Interviewer: The target is a PqqD family protein from Alteromonadaceae: MPNKPNAVKLAESALVQKVSEEMVILDVNNGQYYTLNEVAADMVELVRLGSSTDEIVNAICSQYDAKESEVEADLHALLATLLDKQLVYSVD

The starting nanobody, numbered sequentially rather than by an antibody scheme, is: QVQLVESGGGLVQAGGSLRLSCAASGRTYSIRKFGWFRQAPGKEREFVAVVRFQKDREDYAHSVKGRFTISRDNAKNTVYLQMNSLKPEDTAVYYCAVDGNIFFEQPEYYWGQGTQVTVSS

The two are predicted to dock like this:
Amino acid sequence: MPNKPNAVKLAESALVQKVSEEMVILDVNNGQYYTLNEVAADMVELVRLGSSTDEIVNAICSQYDAKESEVEADLHALLATLLDKQLVYSVD
Amino acid sequence: QVQLVESGGGLVQAGGSLRLSCAASGRTYSIRKFGWFRQAPGKEREFVAVVRFQKDREDYAHSVKGRFTISRDNAKNTVYLQMNSLKPEDTAVYYCAVDGNIFFEQPEYYWGQGTQVTVSS
Repeated sequence: MPNKPNAVKLAESALVQKVSEEMVILDVNNGQYYTLNEVAADMVELVRLGSSTDEIVNAICSQYDAKESEVEADLHALLATLLDKQLVYSVD
Repeated sequence: QVQLVESGGGLVQAGGSLRLSCAASGRTYSIRKFGWFRQAPGKEREFVAVVRFQKDREDYAHSVKGRFTISRDNAKNTVYLQMNSLKPEDTAVYYCAVDGNIFFEQPEYYWGQGTQVTVSS
């Protein structure tokens, strides 16, 4: 059952740090680390800055010269994973 | 889902040259590394060369430095492996590989079908 949130925010328990082109997310609730590749790191950085999902899709499409439908699908898959791990939450 | 199509393999005499090509199609914008691996009979698959998009950097296995050159054509989503001064020990199936993992829990590689390179002495 895919969810399609309009906007998300990083959970307070998700500490993010950009290291070079990579991003590390530490979940302070369970001590787990997650390493994001360059594209996912850019997406999460835009989440941190308060961008909506539509704004993120547009920014990534411009930055990577990518098709909107592909970026949209990837963003929603990433957000579904982060929602499942409680690293982000949906805001209406 | 990325599809990789390799070409350019074949039979060549020692000292000769070959150029391998790997064309990527599908969801290619998320590819951050393009690389080549090879597997000789009875051996483990081993790293040959990689190019990284953002840093525009190339890395090579020690055994091929100075003889092989990896390059890319971003407009065609294609990478090339120019193989010069070939030796019989370069005989292997050569695989193109890309990282397709935009997330972080399970690293994924997408592999091509492989192309045979045979170097006769």

How does it sit?

Designer: It has no reliable placement on the target. All structures and binding outcomes here are computed, with no experiments behind them.

Interviewer: Any binding benefit from Y to L at position 29, R to N at 32 and F to L at 104?

Designer: None, a predicted liability. CDR1 loses a ring and a charge, and CDR3 a ring, but no settled pose explains the drop.

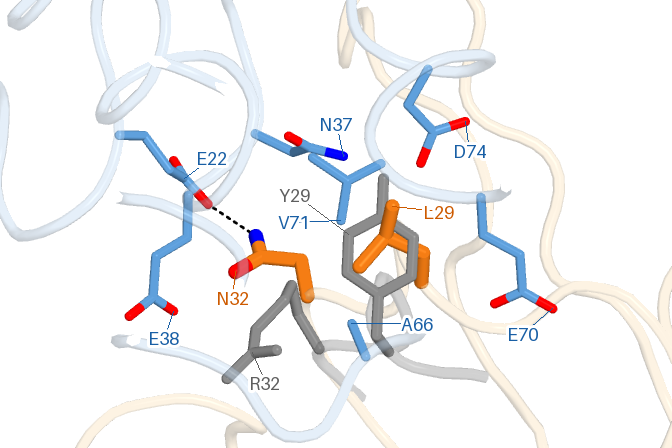
Swaps at 29 and 32 near target E38 and D74, with old side chains gray, new ones orange and target residues blue. Here and below, any dashes link polar atoms that lie close in one sampled model; the text follows the consensus of the predictions, so the two can differ.

Interviewer: Suppose we have R to I at 32 and K to D at 55. A poorer binder?

Designer: Yes, predicted poorer. CDR1 and CDR2 each lose a positive charge, which may not suit this acidic target, though the pose remains uncertain.

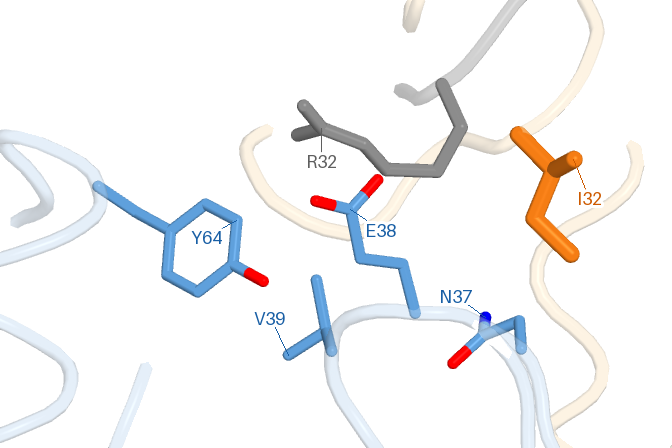
R to I at 32, with target E38, V39 and Y64.

Interviewer: Gain or loss for Y to M at 29, S to T at 30 and I to T at 102?

Designer: A predicted loss. CDR1 gives up a ring and CDR3 becomes more polar, with no dependable contacts to interpret.

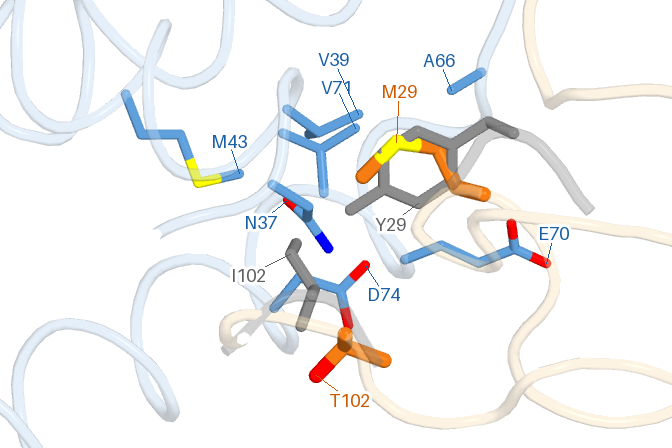
Swaps at 29 and 102, with target V39, M43 and D74.

Interviewer: With G to S at 26 and F to L at 104, would binding suffer?

Designer: Yes, in the prediction. Serine restricts CDR1's backbone more than glycine, but without a firm pose the cause is unclear.

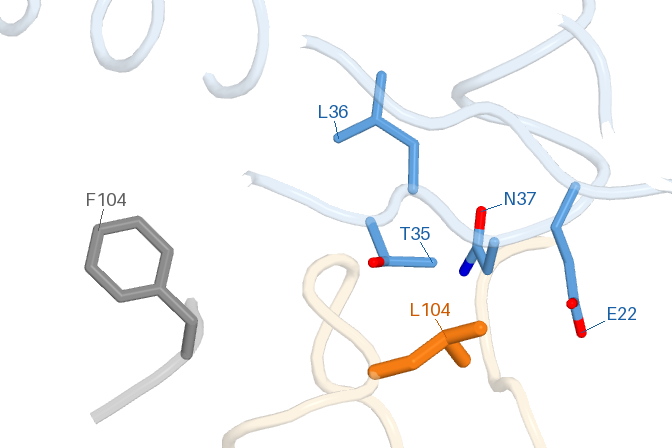
F to L at 104 near target T35 and L36, with the old binder overlaid on the new pose.

Interviewer: Any benefit from Y to T at 29 and F to L at 103?

Designer: None, another predicted liability. Both rings give way to smaller side chains, and the binder still doesn't settle.

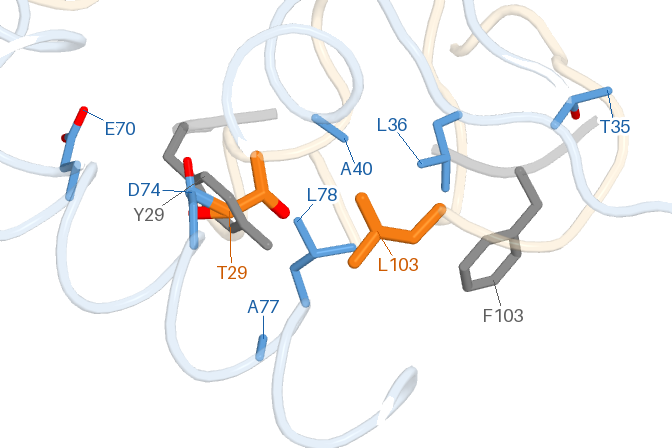
Swaps at 29 and 103 near target D74 and L78, with the old binder overlaid on the new pose.

Interviewer: Suppose R to K at 27 and I to R at 102. Poorer?

Designer: No, predicted about as good as before. Extra positive charge in CDR3 brings no clear pose, so the starting design remains the parent.

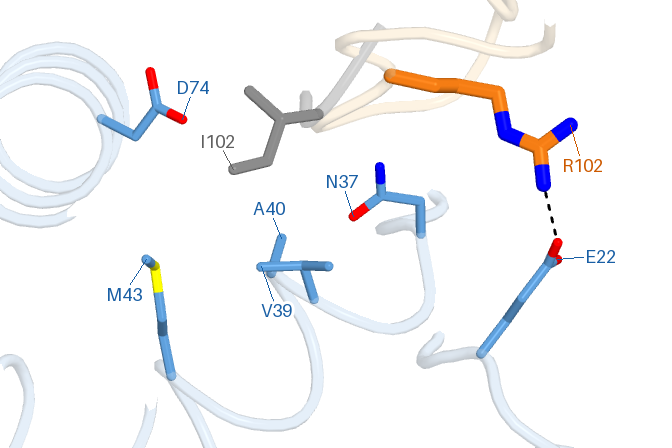
I to R at 102, with target N37, V39 and D74.

Interviewer: Gain or loss for F to I at 103 and F to Y at 104?

Designer: A predicted gain, and a definite pose emerges. Binder I103 nestles against target Y34, L36 and L78, a hydrophobic patch suited to a branched side chain. Binder Y104 rests on target T35, and their backbones hydrogen-bond. Neither swap can take sole credit, and both enter the new parent.

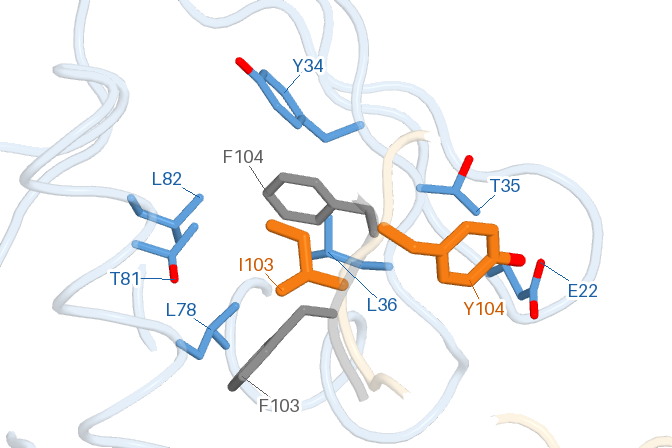
Swaps at 103 and 104, with target Y34, T35, L36 and L78.

Interviewer: With Y to F at 29 and I to N at 103, would binding suffer?

Designer: Yes, severely in the model, and the pose is lost. The parent's Y29 lies against target Y64, A66, E70 and V71 and hydrogen-bonds to D74. Phenylalanine lacks the hydroxyl, while asparagine puts a polar group where I103 meets the hydrophobic patch. Either could be responsible.

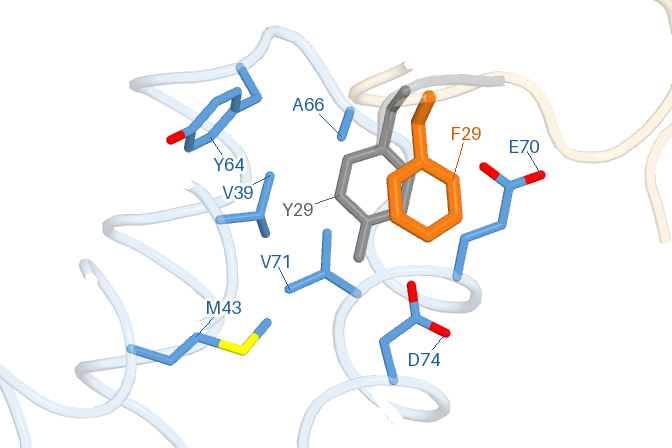
Y to F at 29, overlaid on the parent's pose near target Y64 and D74.

Interviewer: Any benefit from Y to K at 29 and E to H at 105?

Designer: None, a large predicted liability, with no stable placement. Lysine might seem suited to target E70 and D74, but it probably can't replace the ring's broad packing. Binder E105's contact with target Y34 is also at stake.

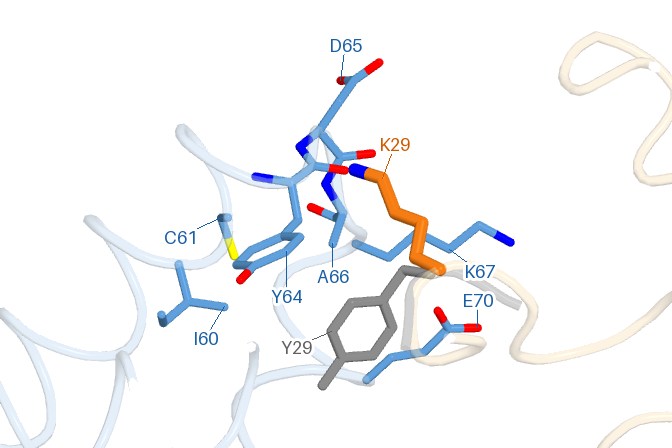
Y to K at 29, overlaid on the parent's pose near target Y64 and E70.

Interviewer: Suppose R to H at 27 and E to T at 105. Poorer?

Designer: No, predicted better, so this becomes the parent. Binder H27 keeps arginine's contact with target E70 and trades a salt bridge to D74 for a hydrogen bond. Binder T105 touches target Y34, as glutamate does. Shedding a negative charge may help, but the contacts don't clearly explain the gain.

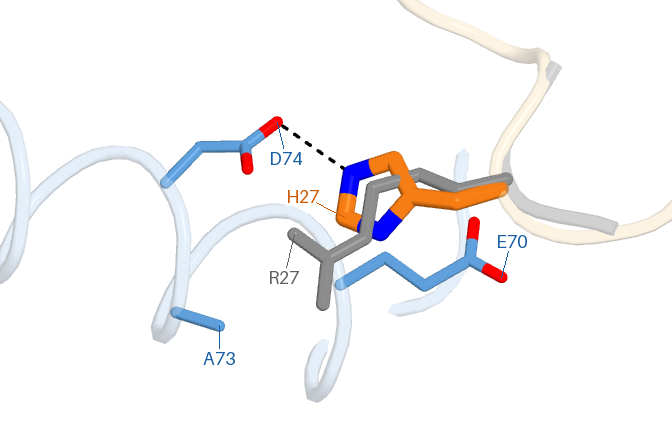
R to H at 27, with target E70, A73 and D74.

Interviewer: Gain or loss for R to Y at 32, Q to R at 54 and Y to T at 104?

Designer: A large predicted loss. The parent's R32 forms a salt bridge with target E38 and lies against V39 and Y64, whereas tyrosine hydrogen-bonds to target E22. Binder T104 keeps the backbone bond to target T35. Binder R54 gains salt bridges to target E21, E38 and D42, but these apparently don't compensate.

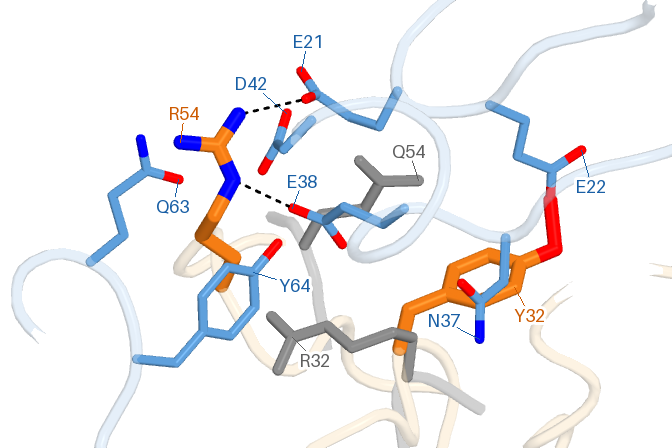
Swaps at 32 and 54, with target E21, E22, E38 and D42.

Interviewer: With R to Y at 32 and I to L at 102, would binding suffer?

Designer: Yes, heavily in the prediction. Binder Y32 touches target E38 but cannot form the salt bridge, and binder Y29 slips off target V39 and Y64. Binder L102 keeps the backbone bond to target N37, so I suspect position 32.

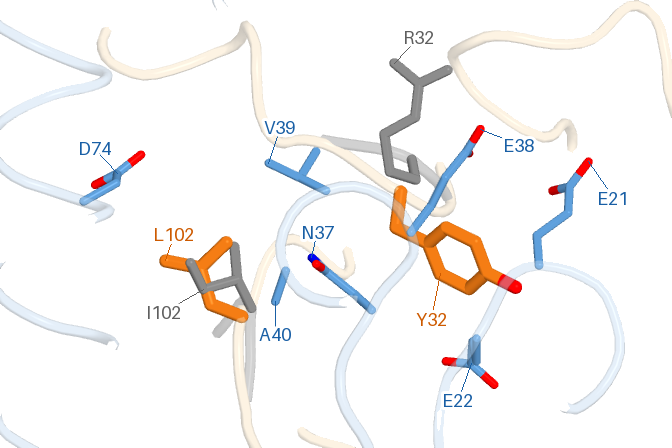
Swaps at 32 and 102, with target N37, E38 and V39.

Interviewer: Any benefit from Y to R at 29 and I to P at 103?

Designer: None, a large predicted liability that leaves the binder unplaced. Arginine replaces the well-packed ring, and proline constrains CDR3 between its backbone bonds to target N37 and T35. Both plausibly hurt.

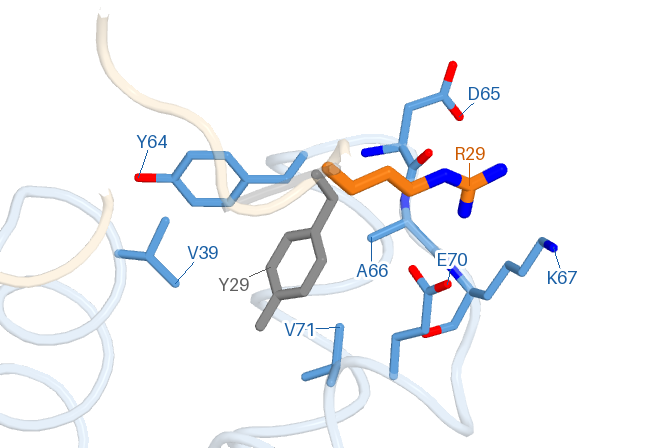
Y to R at 29, overlaid on the parent's pose near target Y64 and E70.

Interviewer: Suppose I to M at 103 and Y to E at 104. Poorer?

Designer: Yes, predicted poorer. CDR3 seems to slide along the target: M103 leaves the hydrophobic patch and takes over the backbone bond to target T35, while binder I102 loses its bond to target N37. Binder E104 gains a salt bridge to target K85, but binder D99 comes near the like-charged target E22.

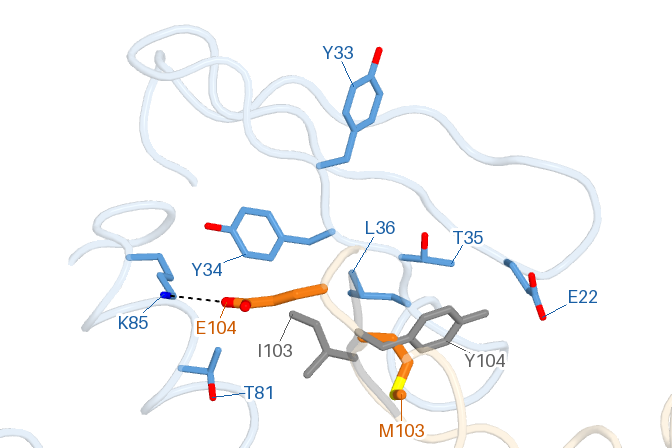
Swaps at 103 and 104, with target Y34, T35 and K85.

Interviewer: Gain or loss for K to R at 55, I to L at 102 and Y to T at 104?

Designer: A predicted gain, and all three carry forward. Binder L102 lies against target V39, A40 and D74, with V39 a new contact. Both L102 and T104 keep their backbone bonds, so a ring at 104 seems dispensable. Binder N101 adds a hydrogen bond to target N37, and binder I103 reaches target T81. Binder R55 only grazes target S20 and E21. CDR3 may seat more snugly, though no swap is isolated.

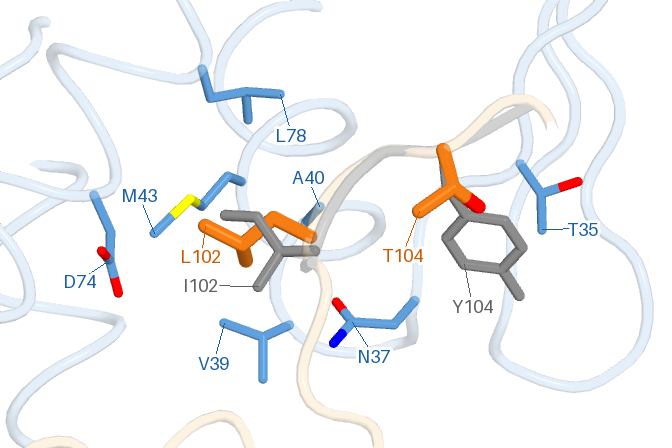
Swaps at 102 and 104, with target T35, N37, V39 and A40.

Interviewer: With R to Y at 32 and E to S at 108, would binding suffer?

Designer: Yes, sharply in the model. Binder Y32 hydrogen-bonds to target D74, and the salt bridge to target E38 is gone. Position 108 has no lasting target contact either way, which again points to losing R32.

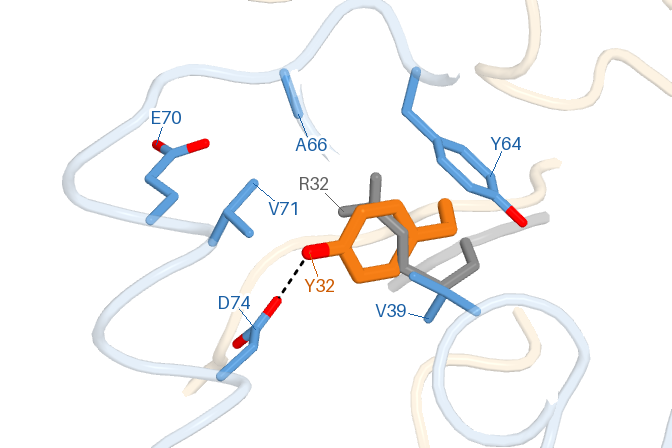
R to Y at 32 near target Y64 and D74, with the old binder overlaid on the new pose.

Interviewer: Any benefit from Y to E at 29 and R to E at 32?

Designer: None, a large predicted liability, and no pose holds. Glutamates replace residues facing target E38, E70 and D74, so repulsion probably compounds the lost packing.

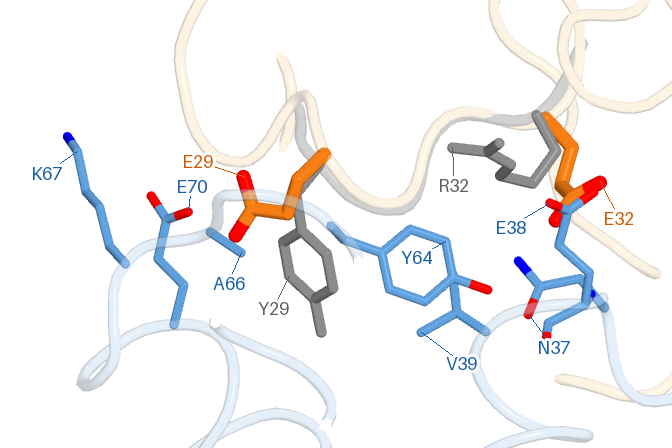
Glutamates at 29 and 32, overlaid on the parent's pose near target E38 and E70.

Interviewer: Which design is best overall?

Designer: The one carrying H27, R55, L102, I103, T104 and T105. It is predicted to bind far better than the start, with moderate confidence in its interface.

Its sequence is: QVQLVESGGGLVQAGGSLRLSCAASGHTYSIRKFGWFRQAPGKEREFVAVVRFQRDREDYAHSVKGRFTISRDNAKNTVYLQMNSLKPEDTAVYYCAVDGNLITTQPEYYWGQGTQVTVSS

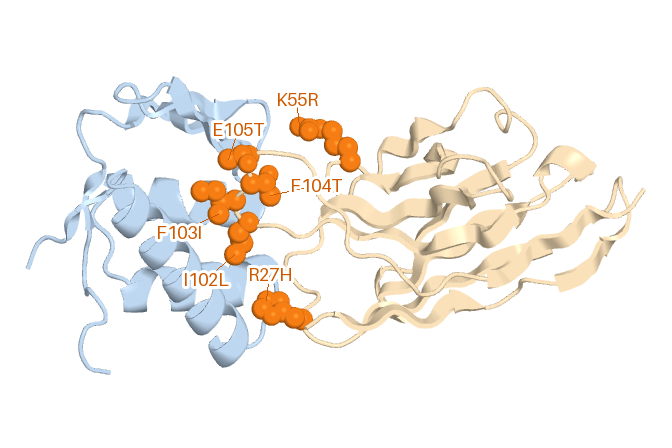
The final complex, with the target pale blue, the binder pale orange and changed side chains as orange spheres.

Interviewer: What does this target want from a binder?

Designer: The predictions favor a CDR3 whose backbone pairs with target N37 and T35 through positions 102 and 104. They favor aliphatic side chains there too: leucine at 102 against target V39 and A40, and isoleucine at 103 against target Y34, L36, L78 and T81. Small, neutral threonines serve at 104 and 105.

In CDR1, they favor tyrosine at 29 for broad packing and a hydrogen bond to target D74, arginine at 32 for target E38, and histidine at 27, also bonding to D74.

They disfavor replacing binder Y29 or R32, especially with acids, and putting asparagine, proline or methionine at 103, though every such swap comes paired with others. New salt bridges elsewhere don't appear to make up for disturbing these anchors.